The target is an ArsR/SmtB family transcription factor from Spirosoma sp. KNUC1025.

Target sequence: MYTTPSMTDSKIDQVAAAIEAIAHPSRLQILLALSETQSLPASALQHHLQLSVPVLSSHLTHLTDQRLLSLQQQDNEPYYSLANTSLQKVVALIQTTYL

Starting minibinder: METKEEKTEKTIEEFFKELYKWYNDLFDEDEDEDEDEEYFYKKFLRYLKNDRPELYRKLKSFVDS

The two are predicted to dock like this:
């Protein structure tokens, strides 16, 4: 019998990847900024966090690839937001418990 | 009486439950799945402790800081 990864195994892998993505100082700062402001362009995040453009771009790409952020075009510039309400609760939990 | 370690584990459970919801919301996992949240959490915790101990330690350090 040929077996494939179950839905449960895929969930485990994706949740583990999300935790690893969140457990990084710069990426956590991005998530916290987006929890305070529903949607921000990369330029605003750069100003707020004082990260260099290459560093910020790498982190935003990583978070988007892990589906922690969503991307919408506004005013000729991409805007980032937390992927859904459940992730907003994750970030709020981190903020109230750890910070 | 709750110890600091017990509070840490409860916080990790809450953190995971919200991440589990995030995953389900993204992938529309409401299709008659009988897998309950508690069973999935127990499986995930076993995975972290046995297969990804470095990630488990990162989560605990978040809570302990």
């Amino acid at each position: 019998m040929y077996t494939t990864p179950s839905m449960t195994d895929s969930k485990i892998d994706q949740v583990a990847a999300a935790i690893e993505a969140i457990a990084h100082p710069s990426r956590l700062q991005i998530l916290l900024a987006l929890s305070e402001t529903q949607s921000l362009p990369a330029s605003a995040l750069q100003h707020h966090l004082q990260l260099s453009v290459p560093v910020l771009s790498s982190h935003l790409t990583h978070l988007t690839d892990q589906r922690l952020l969503s991307l919408q075009q506004q005013d000729n510039e991409p805007y980032y937001s937390l992927a859904n309400t459940s992730l907003q609760k994750v970030v709020a939990l981190i903020q109230t418990t750890y910070l | 009486m709750e110890t600091k370690e017990e509070k840490t584990e409860k916080t990790i459970e809450e953190f995971f439950k919200e991440l589990y919801k995030w995953y389900n919301d993204l992938f529309d996992e409401d299709e008659d799945e009988d897998e309950d949240e508690e069973y999935f959490y127990k499986k995930f915790l076993r995975y972290l402790k046995n297969d990804r101990p470095e990630l488990y330690r990162k989560l605990k350090s978040f809570v302990d800081s």

All structures and effects on binding here were computational predictions, not measurements.

## Variant 1: positions 14, 15 and 27

The binder's first swaps were E to D at position 14, F to H at position 15 and F to M at position 27. In helix 1, E14 had touched target L93 and F15 had covered target I19, V90 and I94, while loop residue F27 lay against target R67. The combination was predicted to be harmful, and no reliable binding pose emerged. Histidine was probably too polar for the patch beneath F15.

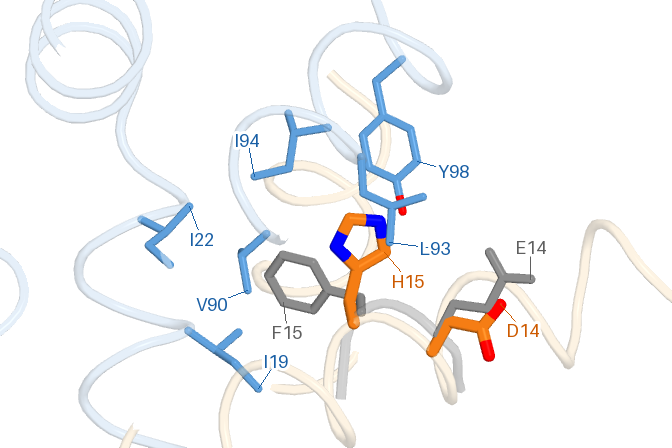
F to H at position 15 and E to D at position 14, overlaid on the parent pose, with old side chains in gray, new ones in orange and target residues, including V90, L93 and I94, in blue. Dashes in these pictures mark polar contacts in a single prediction; the discussion ignores those that don't recur across predictions.

## Variant 2: positions 18, 35 and 55

Next came E to W at position 18, E to T at position 35 and L to V at position 55. Binder E18 had rested on target K89, and L55 in helix 3 on target A16, I19 and E20; E35 in helix 2 had no stable partner. The result was a predicted loss. The binder's placement became uncertain, perhaps because valine could not reach as far as leucine.

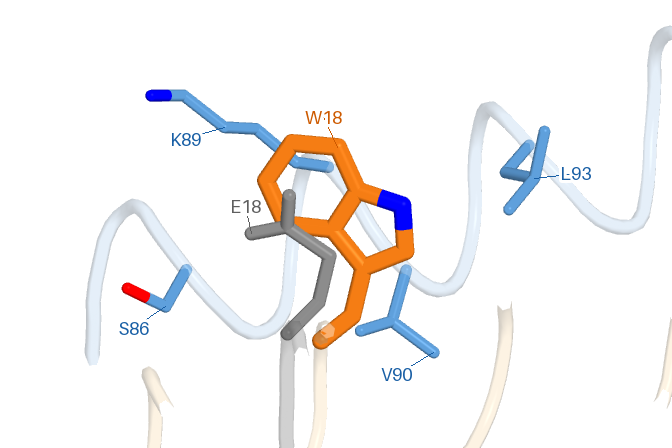
E to W at position 18, near target K89, V90 and L93.

## Variant 3: positions 19 and 35

This variant paired L to A at position 19 with E to Y at position 35. Of the two, only L19 in helix 1 had steadily engaged the target, at V15, I19 and V90. The pair was predicted to be damaging and gave no dependable complex. Alanine likely left a gap among those hydrophobic side chains.

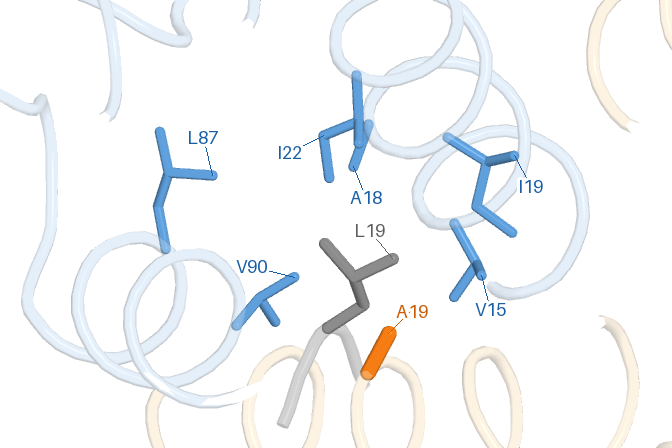
L to A at position 19, facing target V15, I19 and V90.

## Variant 4: positions 47, 55 and 59

The swaps were Y to F at position 47, L to A at position 55 and L to P at position 59. Y47 in helix 2 had touched target I12, L55 had covered target A16, I19 and E20, and L59 had no lasting contact. A predicted loss followed, with the pose unresolved. Alanine offers little packing surface, and proline, lacking a backbone NH, may have disrupted helix 3.

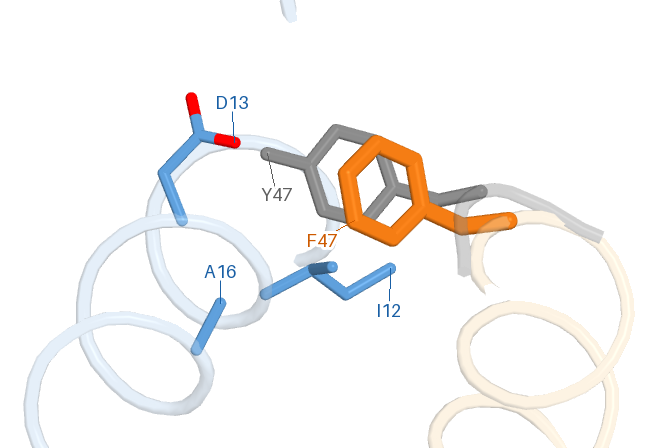
Y to F at position 47, beside target I12, D13 and A16.

## Variant 5: positions 23 and 55

Y to W at position 23 came with L to N at position 55. Y23 in helix 1 had leaned on target K11 and Q14, and L55 on the patch around target I19. Together they were predicted to be harmful. No clear pose was found, but a polar amide on that largely nonpolar patch was a plausible cause, as was tryptophan's bulk.

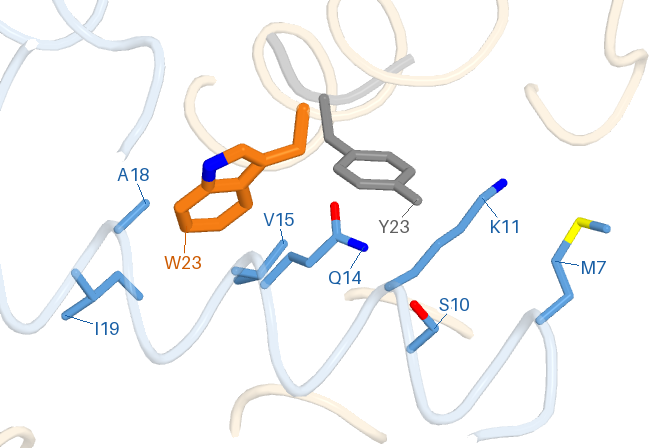
Y to W at position 23, near target K11, Q14 and V15.

## Variant 6: positions 16, 52 and 59

Here the binder took F to K at position 16, R to E at position 52 and L to N at position 59. F16 in helix 1 had contacted target V15, loop residue R52 had formed a salt bridge with target E20, and L59 had no regular partner. The set was predicted to be damaging, leaving no trustworthy pose. The charge reversal at 52 could have turned attraction into repulsion, and lysine may have been a poor neighbour for valine.

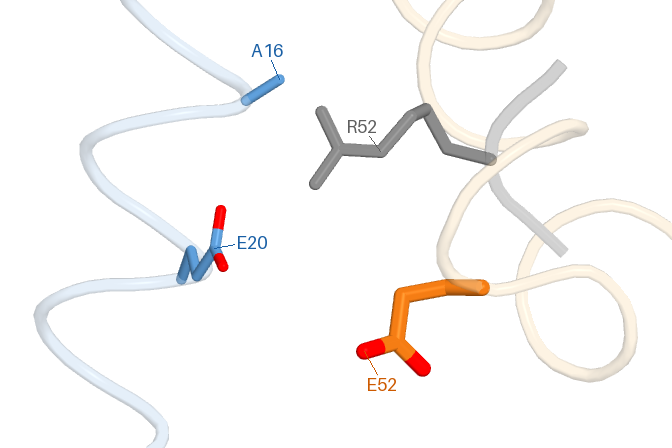
R to E at position 52, overlaid on the parent pose beside target A16 and E20.

## Variant 7: positions 18, 40 and 63

This one combined E to D at position 18, F to M at position 40 and V to Q at position 63. E18 had met target K89, and F40 in helix 2 had nestled against target T8, K11 and I12. V63 in helix 3 made no consistent contact. The outcome was a predicted loss, without a well-defined complex. Flexible methionine may have replaced the flat ring poorly.

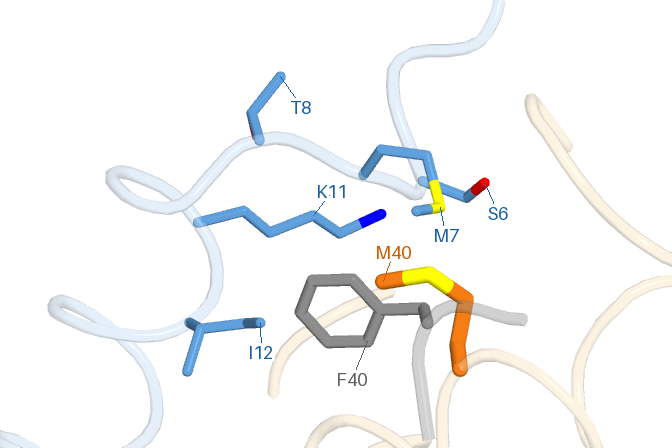
F to M at position 40, against target T8, K11 and I12.

## Variant 8: positions 15 and 19

F to Y at position 15 and L to E at position 19 altered adjacent turns of helix 1, where both old residues had touched target I19 and V90. The swaps were predicted to be harmful, and the binder could not be placed reliably. Burying a hydroxyl and a carboxylate on that greasy surface would probably have been costly.

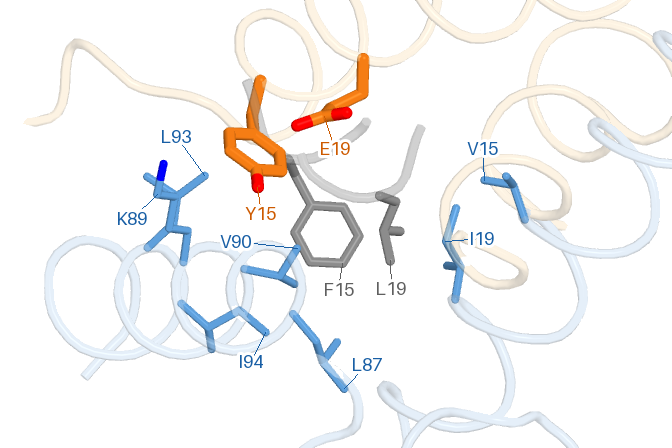
F to Y at position 15 and L to E at position 19, overlaid on the parent pose near target V15, I19 and V90.

## Variant 9: positions 18, 44 and 47

The swaps were E to Q at position 18, F to Y at position 44 and Y to F at position 47. E18 had touched target K89 and Y47 target I12, while F44 in helix 2 spanned target I12, V15, A16 and I19. These were predicted to be tolerated, with essentially no change, and were not kept.

Binder Q18 and F47 retained the old partners, suggesting that neither the charge at 18 nor the hydroxyl at 47 was essential. Y44 lay on target T8 and I12 instead. Binder F15 lost target I19, and K43 lost target I12 and its salt bridge to target D9. The contacts did not explain the even result.

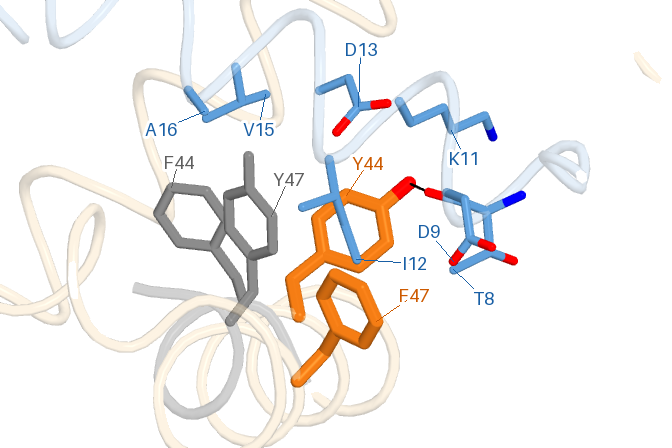
F to Y at position 44 and Y to F at position 47, around target T8, I12 and A16.

## Variant 10: positions 18 and 22

E to D at position 18, next to target K89, was paired with W to H at position 22. W22 in helix 1 had pressed against target A18, R67 and L68 and hydrogen-bonded to the R67 backbone. This was a predicted loss, with no convincing pose. Histidine can donate a hydrogen bond too, but was probably too small to fill the indole's place.

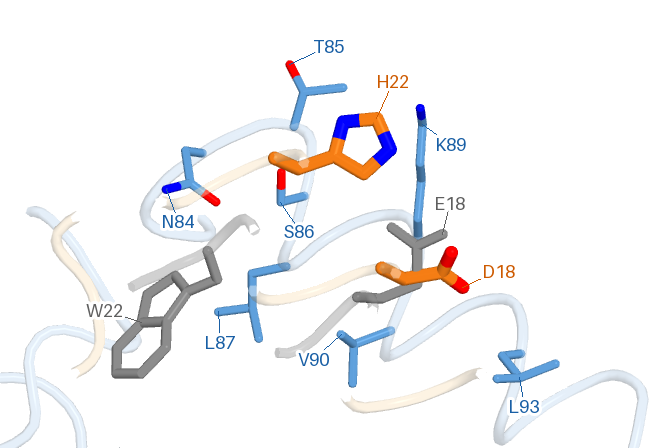
W to H at position 22 and E to D at position 18, overlaid on the parent pose near target S86, L87 and K89.

## Variant 11: positions 19, 22 and 29

This variant carried L to F at position 19, W to Y at position 22 and E to G at position 29. L19 had sat on target V15, I19 and V90, W22 had bonded to target R67, and loop residue E29 had a salt bridge to target K11. The trio was predicted to be damaging. With the pose uncertain, ill-fitting rings and the missing charge were both possible reasons.

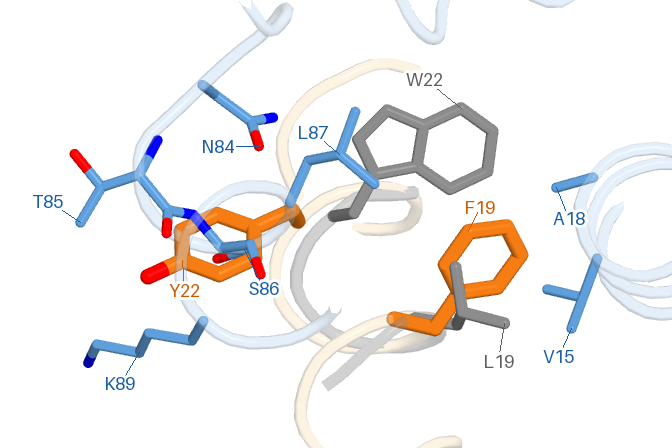
W to Y at position 22 and L to F at position 19, overlaid on the parent pose near target V15, A18 and L87.

## Variant 12: positions 18, 19 and 27

L to F at position 19 returned, now with E to R at position 18 and F to Q at position 27. L19 had faced the patch around target I19, E18 target K89, and F27 target R67. The variant was predicted to be harmful and yielded no credible complex. Phenylalanine may have crowded a leucine-sized site, while arginine could have repelled target K89.

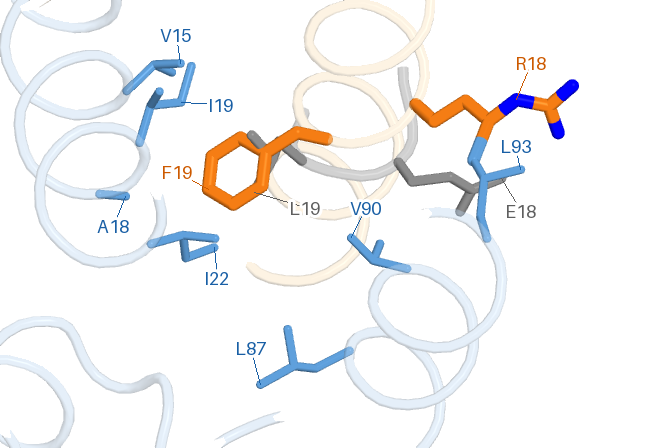
L to F at position 19 and E to R at position 18, near target I19, V90 and L93.

## Variant 13: positions 26 and 62

The starting sequence next received L to E at position 26 and F to I at position 62. Loop residue L26 had rested on target R67, and F62 in helix 3 on target A23, L28 and Y98. The pair brought a large predicted gain and became the parent sequence.

Binder E26 still lay against target R67, adding a backbone hydrogen bond to it and a hydrogen bond to target N84. I62 kept target A23 and Y98 and made a backbone-to-backbone hydrogen bond with target Q95. Meanwhile, binder F15 lost target I19 and I94, and K43 its salt bridge to target D9. Glutamate plausibly suited its polar neighbours, and the smaller isoleucine may have let helix 3 settle closer, but neither swap was tested alone.

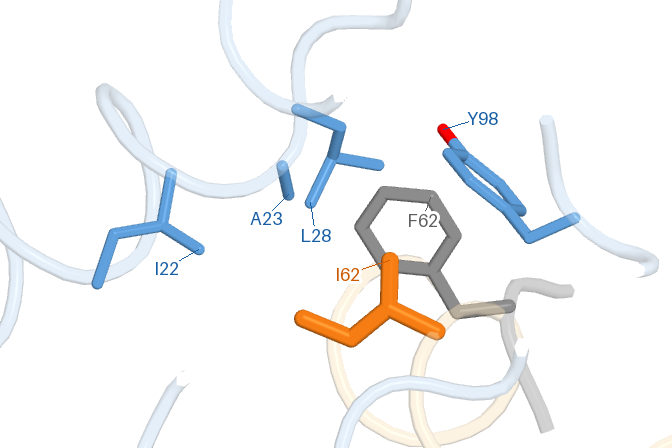
F to I at position 62, among target I22, A23, L28 and Y98.

## Variant 14: positions 40, 58 and 62

The new parent sequence took F to Q at position 40, K to L at position 58 and I to L at position 62. F40 had covered target K11 and I12, K58 in helix 3 had touched target A23, and I62 had engaged target A23, Q95 and Y98. The predicted loss was large, and no reliable pose remained. Glutamine probably covered target I12 poorly, though the different branching at 62 could also have mattered.

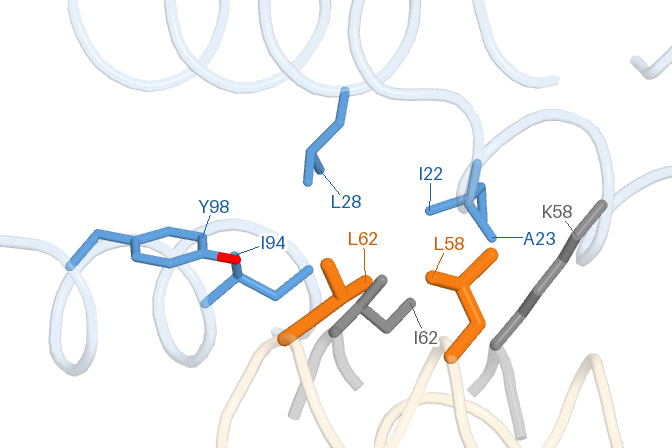
I to L at position 62 and K to L at position 58, near target A23, I94 and Y98.

## Variant 15: positions 18 and 23

The swaps were E to G at position 18 and Y to D at position 23. In the parent sequence, E18 had touched target K89 and V90, and Y23 target K11, Q14 and V15. They were predicted to be harmful.

Binder G18 only grazed target S86 and V90. D23 touched target Q14 and formed salt bridges with target K11 and R67, but E26 lost its hydrogen bonds to target R67 and N84. Aspartate may have competed for the arginine, and glycine likely cost both packing and helix stability.

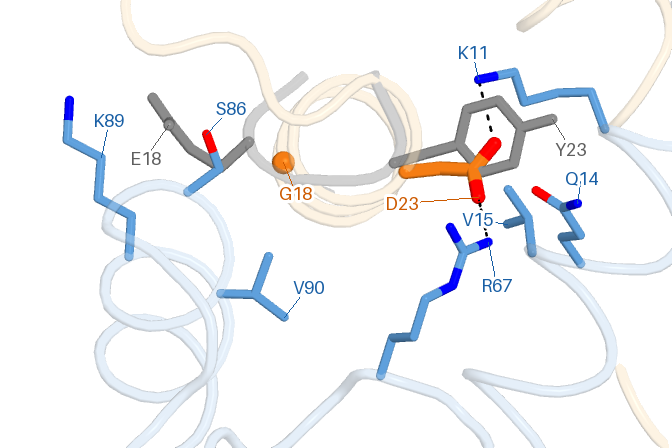
Y to D at position 23 and E to G at position 18, with target K11, R67, S86 and V90.

## Variant 16: positions 21, 26 and 32

This variant combined K to M at position 21, E to L at position 26 and D to H at position 32. K21 in helix 1 had just brushed target S86, E26 had bonded to target R67 and N84, and loop residue D32 had no stable contact. The set was predicted to be severely damaging, with the binder's position unresolved. That fitted a useful role for glutamate at 26, although the accompanying swaps prevented a clean test.

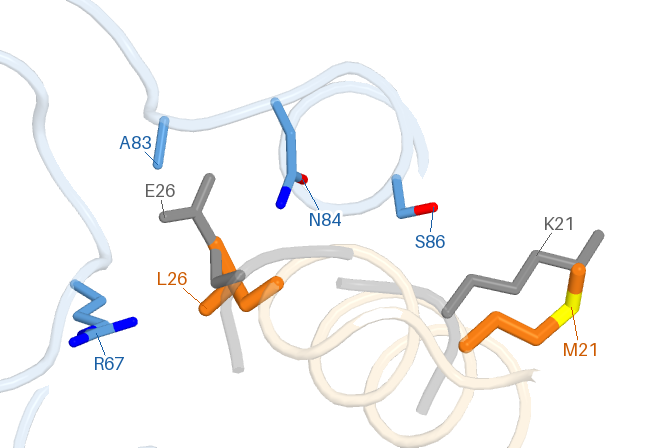
E to L at position 26 and K to M at position 21, near target R67, N84 and S86.

## Variant 17: positions 26, 44 and 47

E to N at position 26 came with F to Y at position 44 and Y to E at position 47. E26 had held target R67 and N84, F44 had spanned target I12, V15, A16 and I19, and Y47 had touched target I12. A predicted loss resulted.

The pose shifted, and binder N26 kept only the backbone hydrogen bond to target R67. Y44 again moved to target T8 and I12, E47 found no steady partner, and F40 lost target K11 and I12. Since Y44 had been tolerated alongside F47, losing the ring at 47 or the charge at 26 seemed the likelier cause.

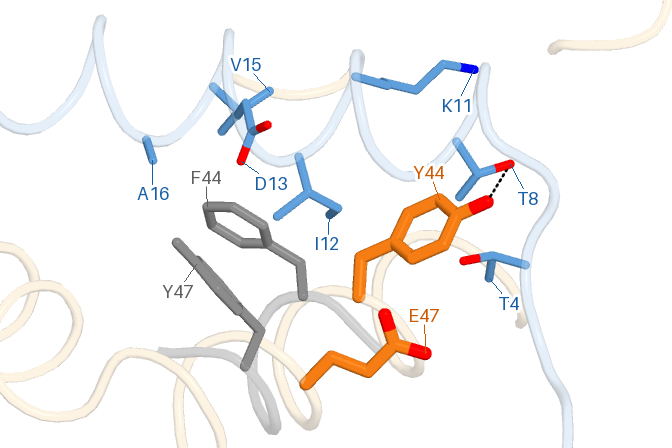
F to Y at position 44 and Y to E at position 47, around target T8, I12 and A16.

## Variant 18: positions 16, 18 and 23

Helix 1 received F to I at position 16, E to L at position 18 and Y to A at position 23. F16 had touched target V15, E18 target K89 and V90, and Y23 target K11, Q14 and V15. The swaps were predicted to be advantageous and were all kept.

Binder I16 had no steady contact, while L18 lay on target K89 and V90. Binder A23 touched target Q14 and made a backbone hydrogen bond to target K11. Elsewhere, binder T11, F15 and W22 picked up target L93, I94 and Q14 respectively, while E26 let go of target R67 and Y20 lost a hydrogen bond to target K11. Leucine may have better matched valine and the nonpolar stem of lysine, and both leucine and alanine favor helices, but the credit could not be divided.

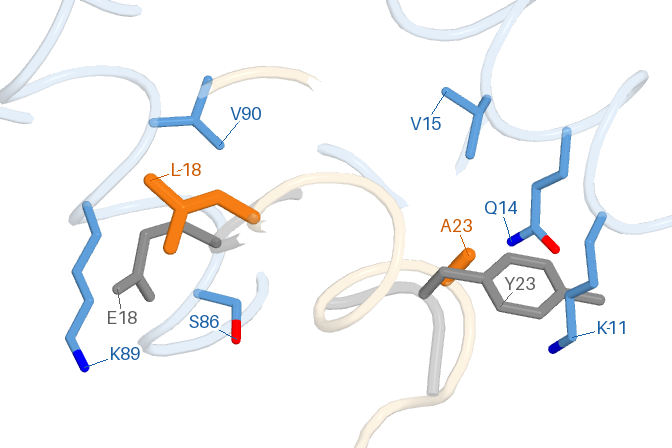
Y to A at position 23 and E to L at position 18, with target K11, Q14, K89 and V90.

## The resulting design and the target's preferences

Variant 18 was the best overall, a large predicted gain over the start with a confidently modelled interface. It carried the new residues I16, L18, A23, E26 and I62.

Final sequence: METKEEKTEKTIEEFIKLLYKWANDEFDEDEDEDEDEEYFYKKFLRYLKNDRPELYRKLKSIVDS

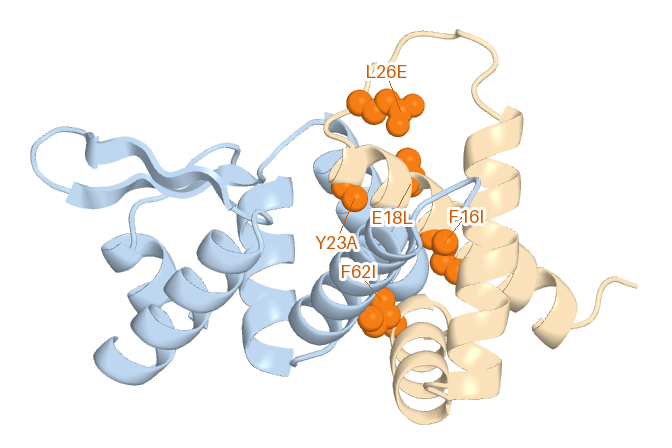
The final complex, with the target in pale blue, the binder in pale orange and side chains that differ from the start as orange spheres.

The predictions favored a well-fitted hydrophobic face. In helix 1, that meant F15 on target V90, L93 and I94, L19 on target V15, I19 and V90, and W22 reaching target A18, L68 and L87 while bonding to the target R67 backbone. Helix 2 supplied aromatic rings at 40, 44 and 47 around target I12. In helix 3, aliphatic L55, L59 and I62 covered the surface around target I19, I22 and A23, with binder R52 pairing with target E20 nearby.

At the edges, the predictions favored glutamate at 26 together with isoleucine at 62, and leucine at 18 together with isoleucine at 16 and alanine at 23. The role of E26 stayed uncertain, since it was not among the final design's steady contacts.

Although every variant mixed several swaps, the predicted losses argued against more polar residues at binder positions 15, 19, 40 and 55, resizing the leucines at 19 or 55, smaller rings at 22, a negative charge at 52, and glycine or proline within the contacting helices.